# Fitting a nanobody to SRP19

The surface this nanobody covers on SRP19, from a Candidatus Lokiarchaeota archaeon, spans helix, strands and loops, mixing hydrophobic side chains with charged ones. All structures and binding effects here come from computation, not measurement.

Target: MRKKPGIRIIWPQYFDSERSWKMGRRLPEDIAIPLPTADELMQAAISLGYDAYVNPMVKYPKTWWDPPGCLLIDTMGQKKRKVMEKLVEKVVVIRKQKAKEQAAAKKKKKRKKRK

Starting nanobody: QVQLQESGGGLVQAGGSLRLSCAASGRTLSDLNTGWFRQAPGKEREFVAAIYAPTGATKYVDSVKGRFTISRDNSKNTVYLEMNSLKPEDTAVYYCGALGPGDIRISRVKNIQYWGQGTQVTVSS

Predicted starting complex, target first:
Amino acid sequence: MRKKPGIRIIWPQYFDSERSWKMGRRLPEDIAIPLPTADELMQAAISLGYDAYVNPMVKYPKTWWDPPGCLLIDTMGQKKRKVMEKLVEKVVVIRKQKAKEQAAAKKKKKRKKRK
Amino acid sequence: QVQLQESGGGLVQAGGSLRLSCAASGRTLSDLNTGWFRQAPGKEREFVAAIYAPTGATKYVDSVKGRFTISRDNSKNTVYLEMNSLKPEDTAVYYCGALGPGDIRISRVKNIQYWGQGTQVTVSS
């Protein structure tokens, strides 16, 4: 036994479309995303109903110069690859929603200025 | 070691609002996953809401989404539950719960290491 069953470490580097397999990417380039962060992965995990924790101080050994941080996630018995696929899909949705909210905030600010 | 004390419960009419507080001593709550739980008479204690360290991300049980808001005030080492649009079904003893350092499973009642004594919330129709 044991490491805690169902808790896995997921590095943002796994998801990064701008890095090679050798440098830590673990998803195919066509579903990976540019410049993923541990905080985005955390938001995605919680939105999908997982328990999770960001360890902000740890560095990925192969790329110690990258911003630090990793995600610990309770996979609830799901395979790590399936969880990663759900996470990346959710990050894309979150990024789209944030872009919409930022555009709406700009529009409100412009309308106030016109007076 | 963490000590938790809830407050803010009471009697309120349906549609009303309450704000619960969970003051902590012994450790900083911003380092721990923390949550609110409730236990109605004759029922098992159930998860209500969580706030996650260190980012402050939040999670809610479906029956309270849009009505309840969990938040944290790090300067007061206190977690809150703002409850709006209260229903008789929300009647329960509400508990603050926290995990130990490095533990993540706040949604699992059995994993909770630290509990407060509870505060009664009664919603009358």

Numbering is sequential along each chain and follows no antibody scheme. Edits are always to the binder, and each trial builds on, and is compared with, the best design so far.

## 1. What happens with Lys59 to Arg and Arg105 to Tyr?

Result: The pair is predicted to bind far worse. Lys59 in CDR2 forms a salt bridge with target Asp51, and Arg105 in CDR3 with target Asp74. Tyrosine cannot supply that charge, but the variant has no reliable pose, and neither edit can be singled out.

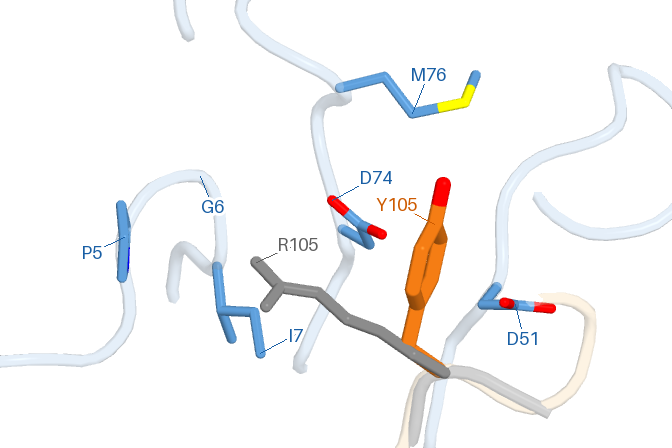
Arg105 to Tyr, laid onto the earlier pose near target Ile7 and Asp74, with the old side chain gray, the new orange and target residues blue. Dashes in these pictures mark polar contacts in a single prediction; the discussion ignores those that don't recur across predictions.

## 2. What about Pro54 to Glu with Arg105 to Gly?

Result: This is expected to hurt greatly, and no convincing complex emerges. Pro54 in CDR2 only grazes the target, whereas Arg105 also packs against target Ile7 and hydrogen-bonds to the target's Pro5 backbone. Losing that side chain is a plausible cause, though not an isolated one.

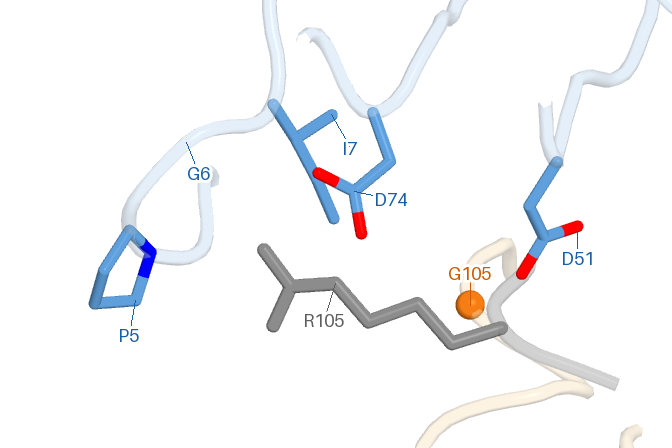
Arg105 to Gly near target Pro5, Ile7 and Asp74.

## 3. How does Ile106 to Phe fare?

Result: It is far inferior by the score, with no dependable pose. Ile106 in CDR3 hydrogen-bonds to target Asp51 through its backbone, which phenylalanine could also do, so the contacts do not explain this. Perhaps the ring disturbs the loop's shape.

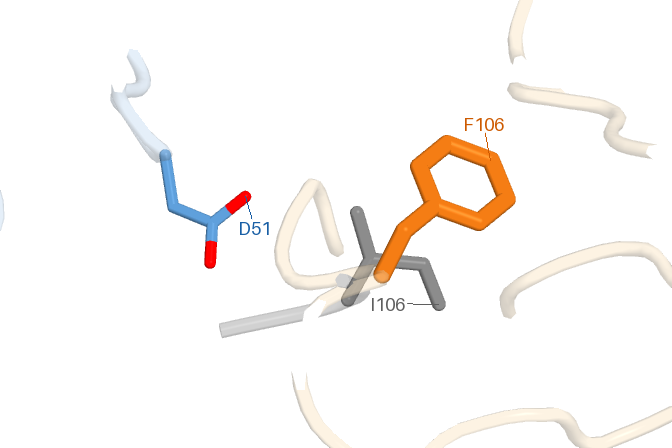
Ile106 to Phe near target Asp51.

## 4. Does Thr55 to Met change anything?

Result: Predicted binding is about the same, and Thr55 stays. This CDR2 threonine brushes target Asp39 and Met42. Methionine packs against Asp39, and binder Ala53 gains packing with target Tyr53, but a nonpolar chain probably gains little beside a carboxylate.

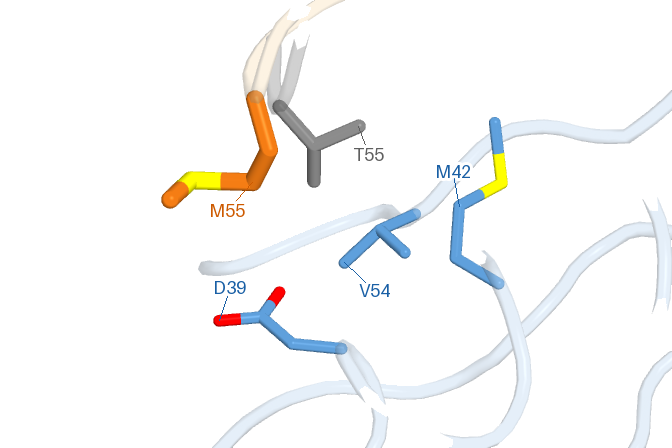
Thr55 to Met near target Asp39, Met42 and Val54.

## 5. What do Asp31 to Thr and Asn111 to Glu do?

Result: Together they are expected to help, and both are carried forward. Neither original residue holds a steady contact. Now Thr31 in CDR1 lightly touches target Tyr53, and Glu111 in CDR3 brushes target Lys4. Opposite charges could attract there, but such faint contacts cannot apportion the credit.

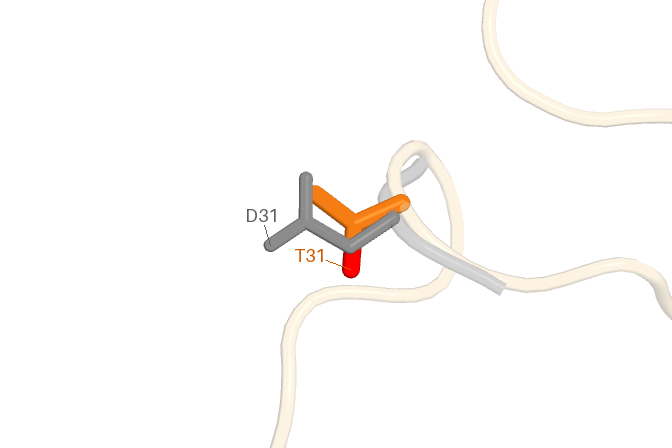
Asp31 to Thr, with no target residue close enough to draw.

## 6. What follows from Tyr52 to Asn with Arg105 to Gly?

Result: The variant is predicted to bind far worse and finds no trustworthy pose. Tyr52 in CDR2 packs against target Met42, Ile46 and Asp51, and hydrogen-bonds to that aspartate. Removing its ring along with the Arg105 side chain probably weakens two regions at once.

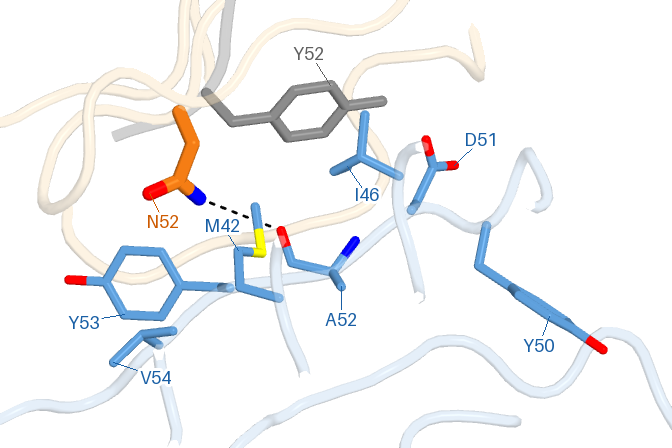
Tyr52 to Asn near target Met42, Ile46 and Asp51.

## 7. And Tyr52 to Asn with Asp103 to Arg?

Result: This pair is far inferior by the score, and its placement is uncertain. Besides losing the ring, it reverses the charge of Asp103 in CDR3, a salt-bridge partner of target Lys4. Repulsion may contribute, but the two effects are entangled.

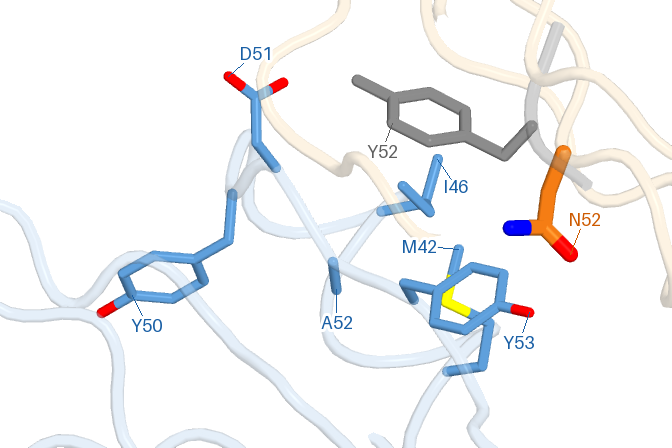
Tyr52 to Asn beside target Met42, Ile46 and Asp51.

## 8. What comes of Tyr52 to Ala and Gly102 to Leu?

Result: A large loss in binding is predicted, with no reliable pose. Alanine offers little to replace the ring against the target's helical surface. Gly102 has no steady contact, yet leucine could restrict how CDR3 bends. Either edit might be responsible.

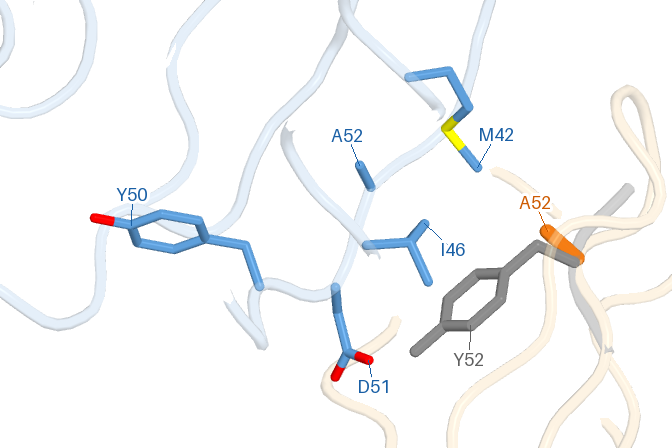
Tyr52 to Ala, laid onto the earlier pose near target Met42, Ile46 and Asp51.

## 9. What does Ile104 to Val do?

Result: It is predicted to bind better, and valine is kept. Ile104 in CDR3 packs against target Ile7, Ala52, Tyr53, Ile73 and Asp74. Valine retains the first two and exchanges the rest for target Asp51 and Leu72. One carbon shorter but still branched and hydrophobic, it may sit more comfortably against these strands.

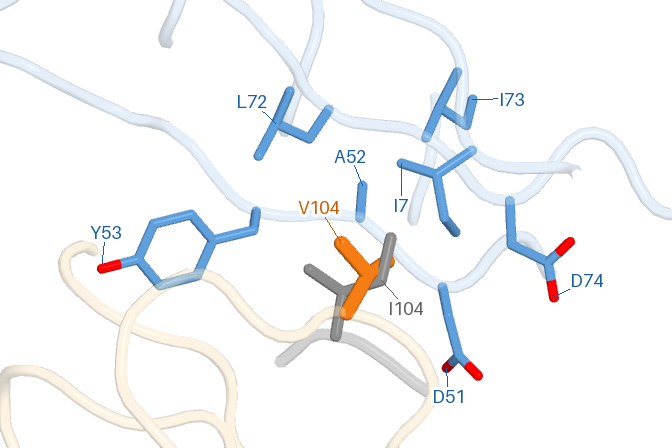
Ile104 to Val among target Ile7, Asp51, Ala52 and Leu72.

## 10. How do Tyr52 to Arg and Thr55 to Ile fare?

Result: They are expected to hurt badly, leaving no credible pose. Arginine might pair with target Asp51, but its charge seems ill suited to target Met42 and Ile46. Since position 55 tolerates methionine, suspicion falls on the lost tyrosine, though isoleucine is not tested alone.

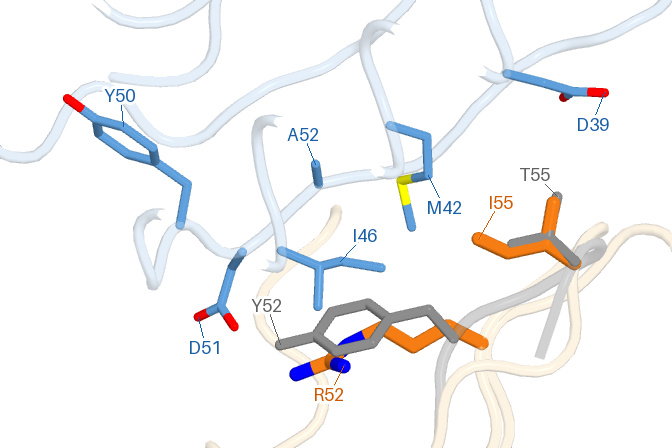
Tyr52 to Arg and Thr55 to Ile near target Asp39, Met42, Ile46 and Asp51.

## 11. What about Ile106 to Arg with Ser107 to Gln?

Result: By the score this is far inferior, and the pose is unresolved. Both original residues hydrogen-bond to target Asp51 through their backbones, and Ser107 adds a side-chain bond. Longer side chains may upset this close arrangement, even though arginine complements the aspartate's charge.

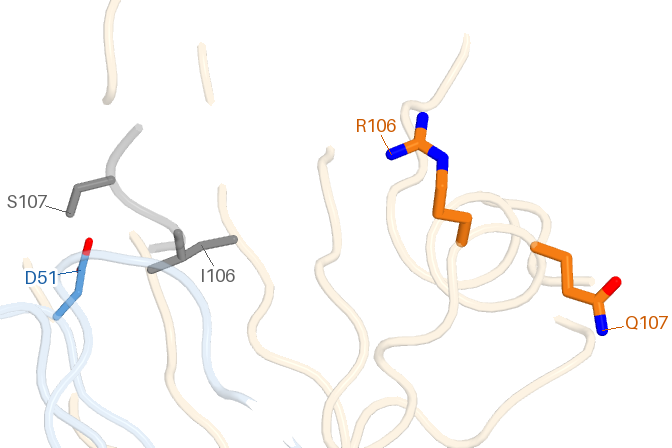
Ile106 to Arg and Ser107 to Gln, laid onto the earlier pose near target Asp51.

## 12. What happens with Val104 to Trp?

Result: Tryptophan is predicted to bind worse. It keeps valine's partners and adds target Tyr53, Ile73 and Asp74. Despite some gains elsewhere, binder Tyr52 stops packing against target Met42 and Asp51, and binder Asn33 loses its hydrogen bond to the target's Ala52 backbone. The bulky ring seems to shift the binder at its neighbours' expense.

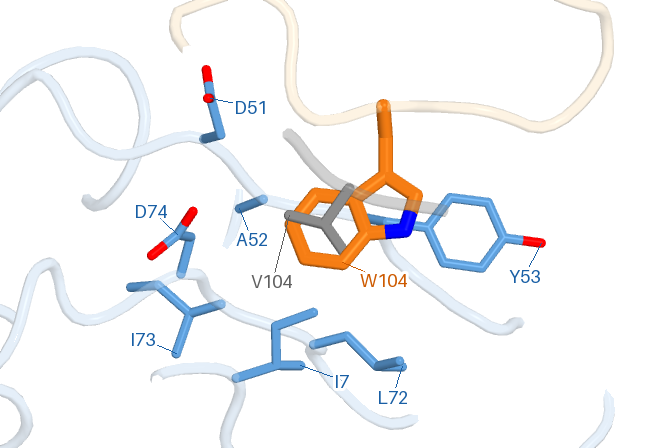
Val104 to Trp among target Ile7, Ala52, Tyr53, Leu72 and Asp74.

## 13. Where do Gly102 to Ser and Asp103 to Tyr lead?

Result: The pair is expected to hurt. Serine, like glycine here, only skims the target. Tyrosine trades the salt bridge with target Lys4 for a glancing contact with target Tyr53, and binder Lys59 stops packing against target Gly49. The lost charge pair is a likely, unproven cause.

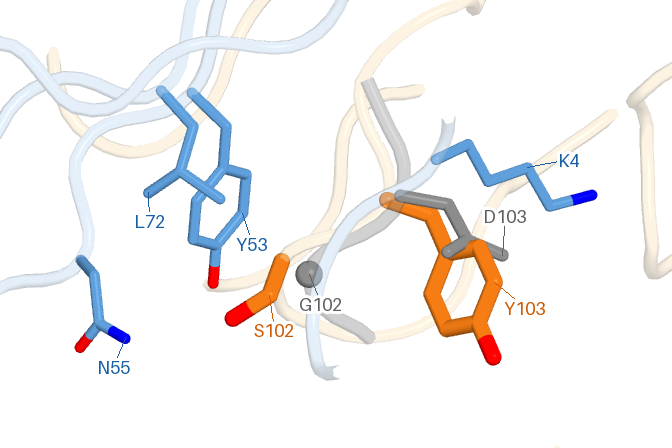
Gly102 to Ser and Asp103 to Tyr near target Lys4, Tyr53, Asn55 and Leu72.

## 14. Does Glu111 to Gln matter?

Result: The score is essentially unchanged, and Glu111 stays. In the best design so far, it forms a salt bridge with target Lys4, while neutral glutamine makes no lasting contact. That bridge appears dispensable, perhaps because binder Asp103 pairs with the same lysine.

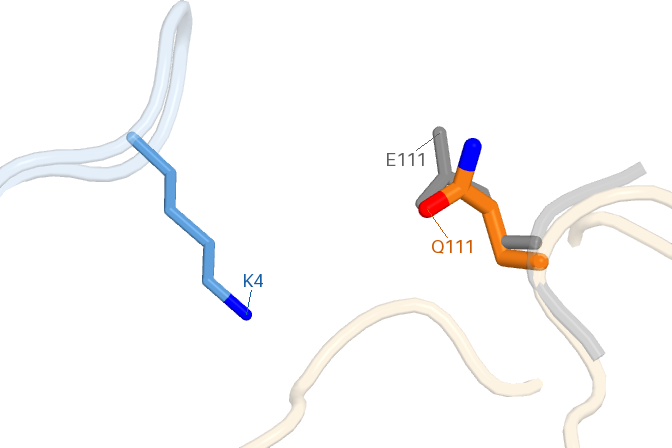
Glu111 to Gln near target Lys4.

## 15. What do Leu32 to Ile and Ala57 to Pro bring?

Result: This variant is superior by the score, and both edits are kept. Position 32 in CDR1 has no steady target contact either way, and position 57 packs against target Ile46 as before. Proline might stiffen CDR2, but the contacts neither explain the gain nor assign it.

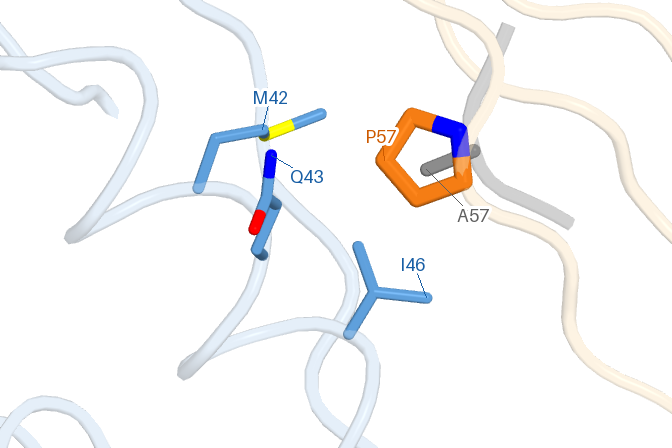
Ala57 to Pro near target Met42, Gln43 and Ile46.

## 16. What is the effect of Arg108 to Ser?

Result: Little change in binding is predicted, so Arg108 remains. Serine gives up this CDR3 residue's salt bridge with target Asp74 and merely grazes target Asp51. Binder Arg105 also pairs with Asp74, which may make a second arginine redundant.

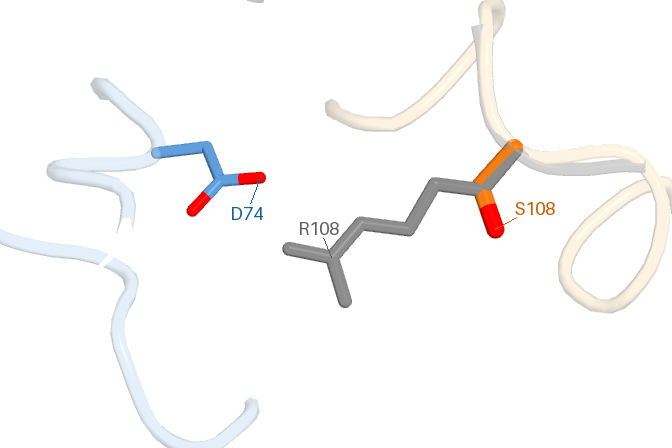
Arg108 to Ser near target Asp74.

## 17. What does Tyr52 to Asn do alone?

Result: It is predicted to bind worse. Asparagine still packs against target Met42 and Ile46, but hydrogen-bonds to the target's Ala52 backbone instead of Asp51. Neighbours gain some contacts, while binder Ile106 loses its bond to target Asp51 and binder Lys59 its packing on target Gly49. Tyrosine's reach seems to help organize this region.

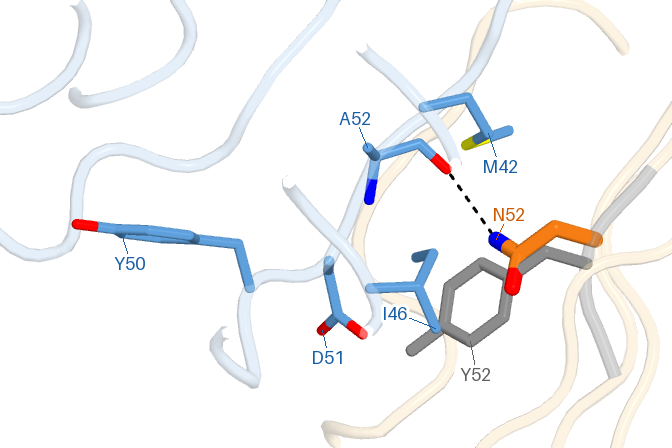
Tyr52 to Asn near target Met42, Ile46, Asp51 and Ala52.

## 18. What about Thr55 to Ser with Arg108 to Ser?

Result: The pair is about level by the score and is not adopted. Ser55 gains a hydrogen bond to target Asp39, while Ser108 again forfeits the bridge to target Asp74. Since Ser108 alone changes little, the new bond probably adds little too.

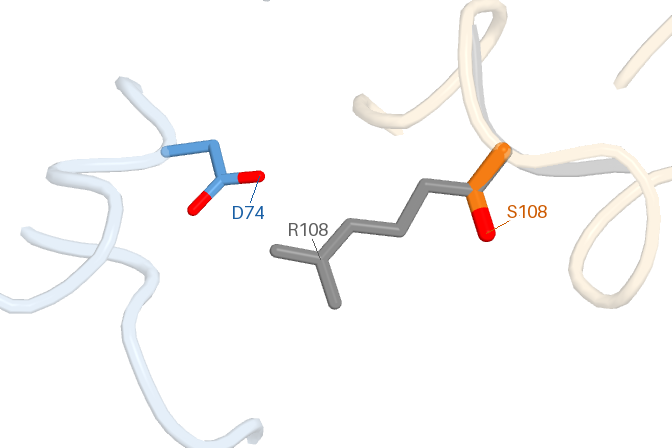
Arg108 to Ser beside target Asp74.

## The best design overall

The design from trial 15 carries Asp31 to Thr, Leu32 to Ile, Ala57 to Pro, Ile104 to Val and Asn111 to Glu. It is predicted to bind far better than the start, with a confidently modelled interface.

Final nanobody: QVQLQESGGGLVQAGGSLRLSCAASGRTLSTINTGWFRQAPGKEREFVAAIYAPTGPTKYVDSVKGRFTISRDNSKNTVYLEMNSLKPEDTAVYYCGALGPGDVRISRVKEIQYWGQGTQVTVSS

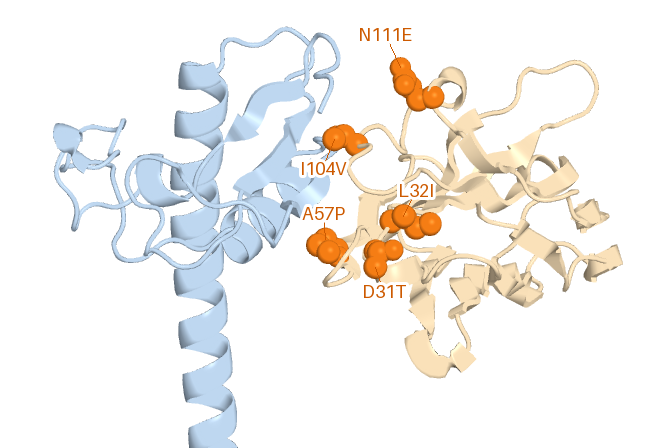
The final complex, with the target pale blue, the binder pale orange and side chains that differ from the start as orange spheres.

## What does this target want?

The predictions favor a binder that surrounds target Asp51, using Tyr52's hydroxyl, Lys59's positive charge, Ser107's small polar side chain and the backbones of Ile106 and Ser107. Tyr52's ring also covers target Met42 and Ile46, with Pro57 alongside. Against the strands, they favor a compact hydrophobic residue at binder position 104: valine over isoleucine or tryptophan.

They also support keeping binder Arg105 facing target Asp74 and binder Asp103 facing target Lys4, although both are changed only alongside other edits. Binder positions 55, 108 and 111 tolerate the substitutions tested. The predictions argue against replacing the binder's Tyr52, enlarging its Ile106, or adding bulk at position 104 simply to touch more of the target.